Mutating a minibinder against Arabidopsis early nodulin-like protein 16

The surface covered by this binder lies on the phytocyanin domain of early nodulin-like protein 16 from Arabidopsis thaliana. It consists of strands bearing exposed aromatic and aliphatic side chains, together with nearby loops, and it is rich in arginine.

Target sequence: KRWTVGDNKFWNPNINYTIWAQDKHFYLDDWLYFVYERNQYNVIEVNETNYISCNPNNPIANWSRGAGRDLVHLNVTRHYYLISGNGGGCYGGMKLAVLVEK

Starting binder, 94 residues: MKSKEELIEESRQVVAQARAAGASDDVVEDMVSLINMYEEINSSMKPADAAEVLQDLINEIAKLAAKQPEPVAKKVREFKRLFEQARDNYAAQQ

Backbone model:
């Protein structure tokens, strides 16, 4: 399944993505789709510590391709921690934690 | 019907033609970024979902074309048609 993160609110500050995610189950080979204004934010994967602290340094992966439309393939059964590492976005709530189930 | 690999190659050729027609570095980077998104779609994505992503990309290309003077706008519209073919290829699999 492909999930549009934030539904019609997309990837923006001042949205609670924990609430968006809490009623969903994410499975192996699902996709997260992030939509935002080109060059204003990004999508990076970080470890749990850096997710909590909004620290963009040493990311696990950079999922951004520059189009303001990013796809994250959930191909491993683990936690994924995604933030916007620029634009002050993570401090504004642009952070998402998902657990991928089998 | 053209393959994903053929459509990507043609899209790169249209980017080069847009540059030759006077497209700015920003416009060229936008077009390359859109190709990169098309490349990210793989066989694990359901065709209906792939078509929806491509439709979003098509909408972004249309906005880009509307901002360009001719002859750059013509090349961006040619670029859009290649993405429309990609979307239609996935839609035919539904």

The target's strands presented W31, Y33 and L71 as a largely nonpolar patch, accompanied by R2, D29, R69 and H73, while its loops supplied R38, R65, G66 and A67. The binder met this surface with helix 2, helix 3 and the loop between them. All structures and binding outcomes here were predicted from models of the interface, and none was measured. Each trial tested one mutation against the baseline, the best design up to that point.

Trial 1 was E60D, which shortened a helix 3 glutamate that lay against the target's R69 and formed a salt bridge with it. Predicted binding was improved, and the variant became the baseline. Aspartate kept the salt bridge without the packing, and the binder's D26 gained a salt bridge to the target's R38. The shorter side chain may have paired its charge at a smaller cost in flexibility.

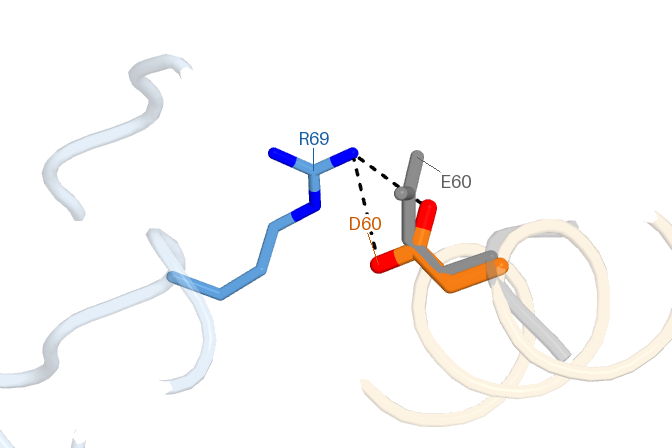
E60D beside the target's R69, with the old side chain in gray, the new one in orange and target residues in blue. The close-ups each come from a single predicted structure, whose polar contacts are dashed; only those that persist from model to model count as bonds in the text.

Trial 2, D30E, lengthened a helix 2 aspartate that made both packing contact and a salt bridge with the target's R38. The variant outperformed the baseline in silico and replaced it. E30 still rested on R38 but lost the salt bridge, so the contacts did not explain the gain.

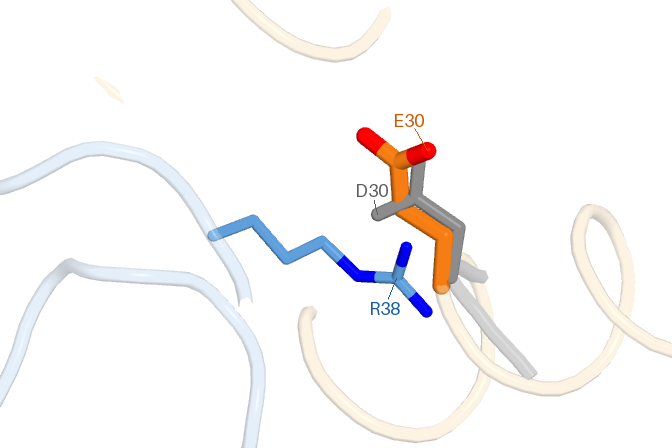
D30E and the target's R38.

In trial 3, S44H replaced a serine in the binder's loop that hydrogen bonded to the target's W31 and H73. The mutation was predicted to be neutral and was not kept. Histidine leaned against H73 without those bonds, and the new packing may have offset their loss.

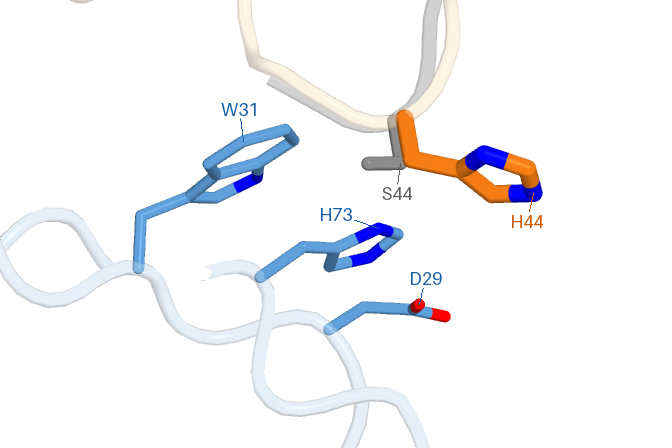
S44H with the target's D29, W31 and H73.

Trial 4 tested S33N on helix 2, where serine hydrogen bonded to the target's backbone at R65 and sat against G66 and A67. Predicted binding was reduced, so serine stayed. Asparagine touched R65 and G66, and its hydrogen bond went to the G66 backbone instead. So close an approach to a loop's main chain probably suited the smaller residue.

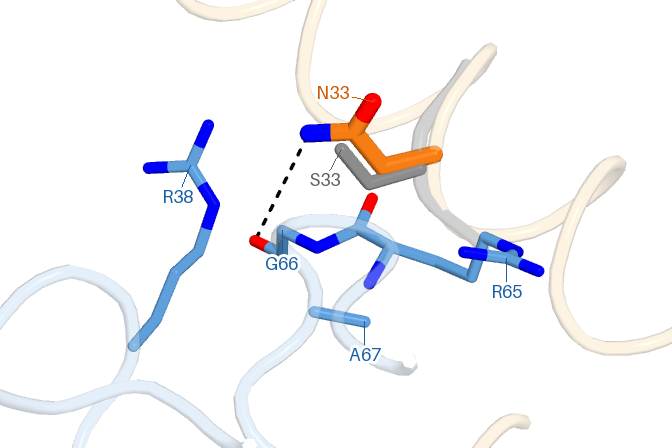
S33N among the target's R38, R65, G66 and A67.

Trial 5, N42Y, altered a loop asparagine that rested on the target's W31. This variant underperformed in silico and was set aside. Tyrosine also touched W31, but despite some new contacts elsewhere, the binder's S44 lost its hydrogen bonds and its V53 lost contact with the target's R2. The bulky ring may have shifted how the loop sat.

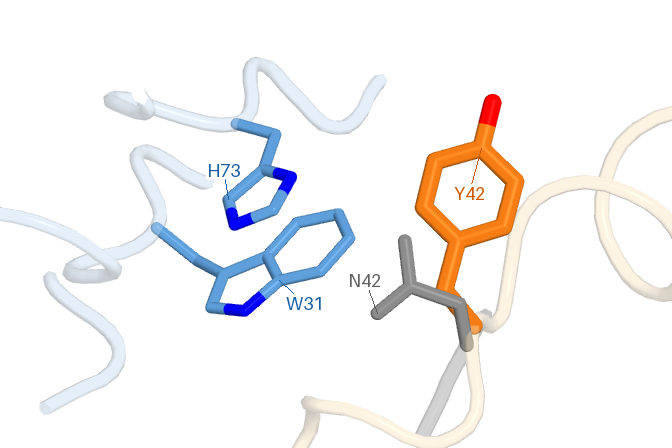
N42Y near the target's W31 and H73.

Trial 6 was D60W, exchanging the aspartate paired with the target's R69 for tryptophan. The mutation was predicted to be strongly deleterious, and D60 remained. The indole lay against R69, which formed a salt bridge with the binder's D56 instead. Since both acids ranked above tryptophan, position 60 appeared to favor a negative charge, best carried on a short side chain.

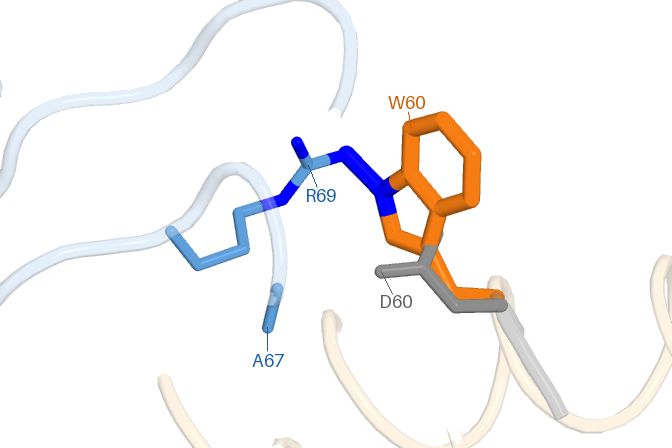
D60W with the target's A67 and R69.

In trial 7, E40A trimmed a helix 2 glutamate that ran alongside the target's R65 and formed a salt bridge with it. Predicted binding was essentially unchanged, and the baseline stood. Alanine only grazed the target's W31, R65 and L71. The salt bridge may have contributed little, as is common near solvent, or new hydrogen bonds from the binder's D26 and N42 may have compensated.

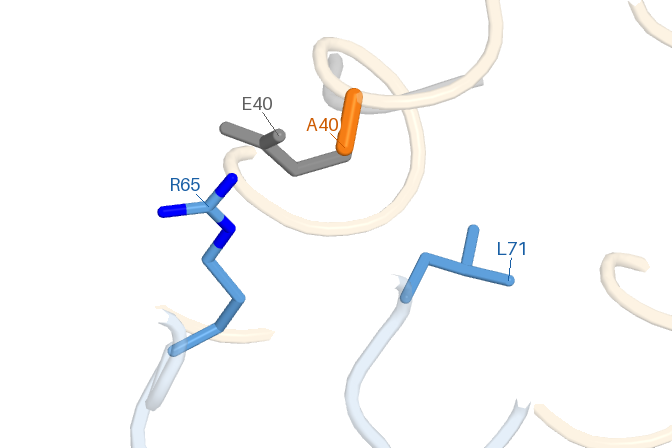
E40A beside the target's R65 and L71.

Trial 8, V53E, changed a helix 3 valine nestled among the target's R2, Y33 and L71. Predicted binding was greatly reduced, and valine was retained. Glutamate formed a salt bridge with R2 while still lying against Y33 and L71. Stripping water from a carboxylate on this nonpolar patch probably cost far more than the ion pair returned.

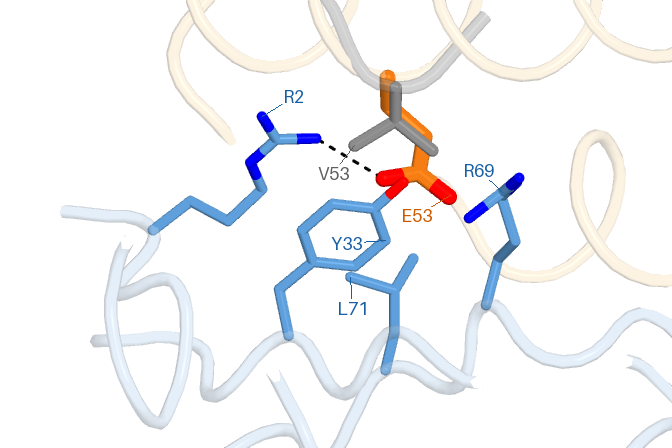
V53E among the target's R2, Y33, R69 and L71.

Trial 9 introduced D56W on helix 3, where aspartate hydrogen bonded to the target's Y33. The variant underperformed by a wide margin in silico and was dropped. The model could not place it reliably, so no new contacts could be assigned. Loss of the hydrogen bond and the added bulk were both possible causes.

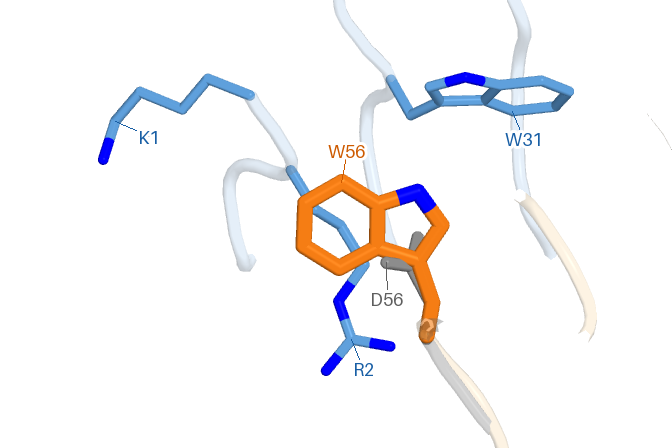
D56W, with the old binder overlaid on the new pose and the target's K1, R2 and W31 drawn.

In trial 10, D26S replaced the helix 2 aspartate that formed a salt bridge with the target's R38. It was predicted to be neutral, leaving the baseline as it was. Serine scarcely reached R38, which suggested that this ion pair added little.

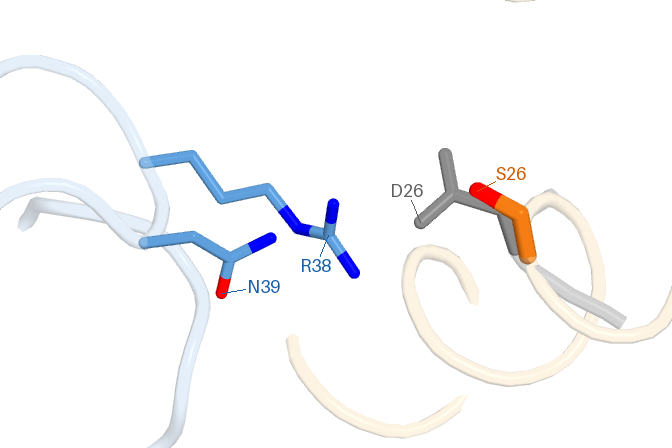
D26S near the target's R38 and N39.

Trial 11 was M37T, at a helix 2 methionine that stretched across the target's R65, R69, D70 and L71. The mutation was predicted to be beneficial and was carried forward. Threonine touched R69 and hydrogen bonded to its backbone. The binder's L34 also reached the target's A67, its E40 shifted its packing from the target's R65 to L71, and its N42 hydrogen bonded to the target's H73. A compact polar residue may have let the helix settle closer.

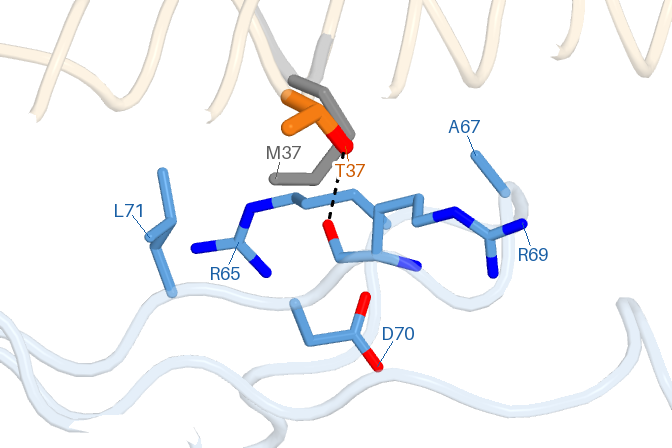
M37T with the target's R65, A67, R69, D70 and L71.

Trial 12, D49E, extended a helix 3 aspartate that touched the target's R2 and hydrogen bonded to its backbone. With predicted binding unchanged, D49 stayed. Glutamate preserved those interactions, added a hydrogen bond from its own backbone to R2 and reached the target's K1. Extra contacts at a potentially mobile chain end may have been worth little.

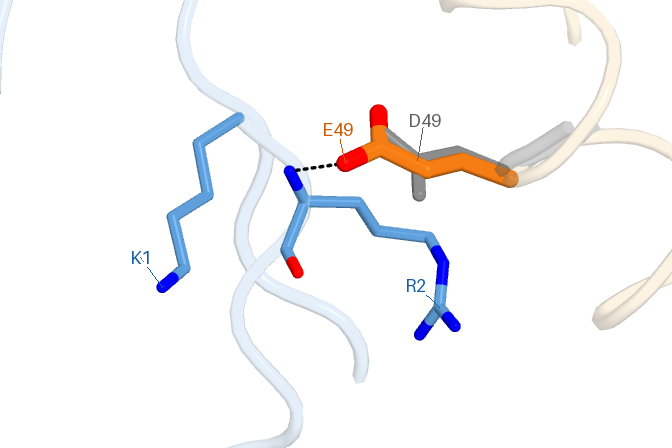
D49E beside the target's K1 and R2.

In trial 13, L34Y replaced the helix 2 leucine lying against the target's A67. The variant performed about as well as the baseline in silico and was not adopted. Tyrosine met the same alanine, although the binder's S33 lost its hydrogen bond. Either side chain seemed able to cover this small nonpolar spot.

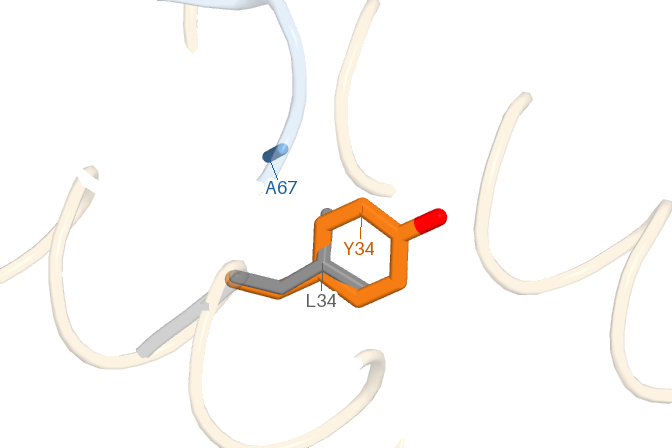
L34Y and the target's A67.

Trial 14 tested T37Q, at the threonine that touched the target's R69 and bonded to its backbone. Predicted binding was reduced, and threonine was kept. Glutamine made the same kind of hydrogen bond and also reached R65, but the binder's L34 and E40 lost contact with the target's A67 and L71, respectively. Those contacts had also been absent with methionine, suggesting that threonine's compact shape mattered beyond its hydrogen bond.

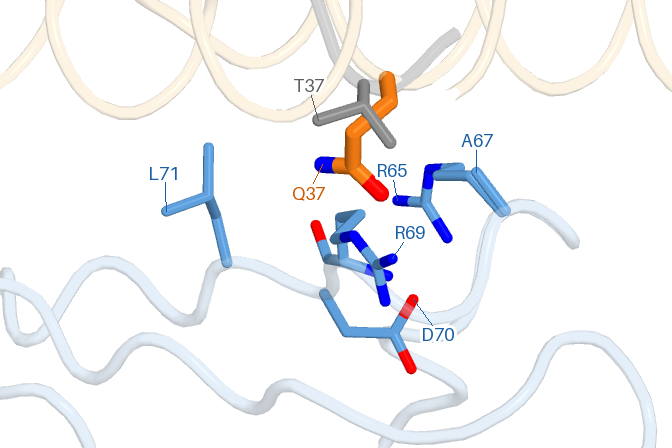
T37Q with the target's R65, A67, R69, D70 and L71.

Trial 15, M45Y, changed a loop methionine that covered the target's W31 and L71. It was predicted to be deleterious and was discarded. Tyrosine kept both partners and added R2, but the binder's N42, S44 and V53 lost contacts with the target's H73, D29 and R2, respectively. A rigid ring probably fitted among these neighbors less easily than flexible methionine.

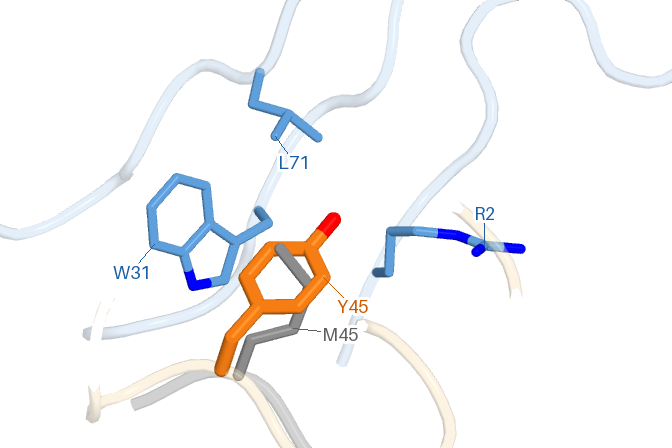
M45Y among the target's R2, W31 and L71.

Trial 16 was E30Y, at the helix 2 glutamate resting on the target's R38. Predicted binding was unchanged, so E30 remained. Tyrosine lay against both R38 and A67. Because it matched glutamate, which had outranked aspartate, reach seemed to matter more than charge here.

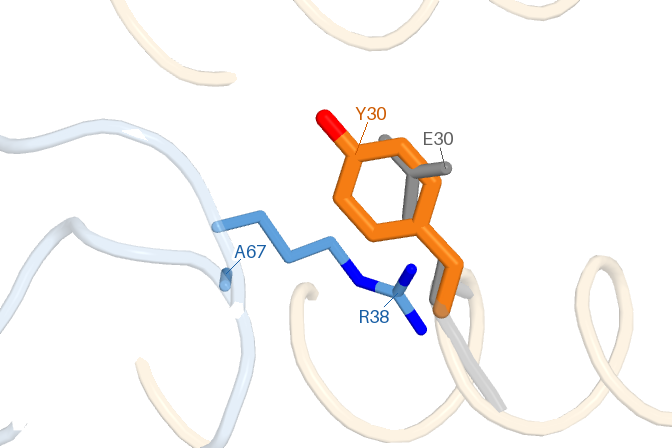
E30Y near the target's R38 and A67.

The best design overall combined E60D, D30E and M37T. It far outperformed the starting binder in silico, and its interface was modeled with confidence.

Final sequence: MKSKEELIEESRQVVAQARAAGASDDVVEEMVSLINTYEEINSSMKPADAAEVLQDLINDIAKLAAKQPEPVAKKVREFKRLFEQARDNYAAQQ

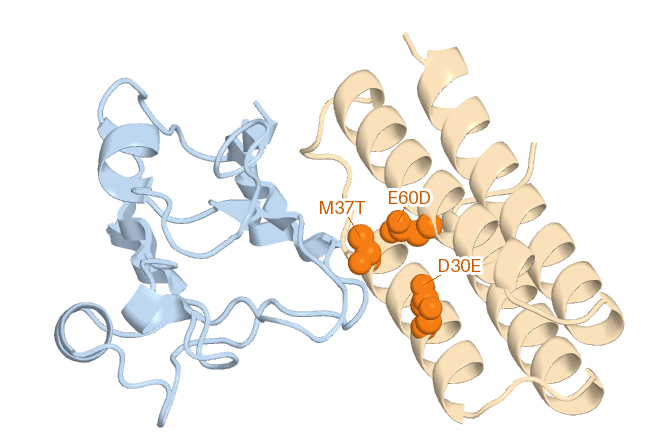
The final complex, with the target in pale blue, the binder in pale orange and the side chains that differ from the start as orange spheres.

Against this target, the predictions favored moderately sized nonpolar residues, the binder's M45 and V53, over the patch formed by the target's W31, Y33 and L71. Around it they favored short polar side chains: S33 and T37 for bonding to the target's backbone, N42 beside its W31, D56 for its Y33 hydroxyl and D60 for the charge of its R69. Binder position 30 preferred something longer than aspartate, whereas positions 26, 34, 40, 44 and 49 tolerated the substitutions tried. The models argued most strongly against an acid at binder position 53 or tryptophan at 56 or 60, and also against longer side chains at 33 or 37 and tyrosine at 42 or 45.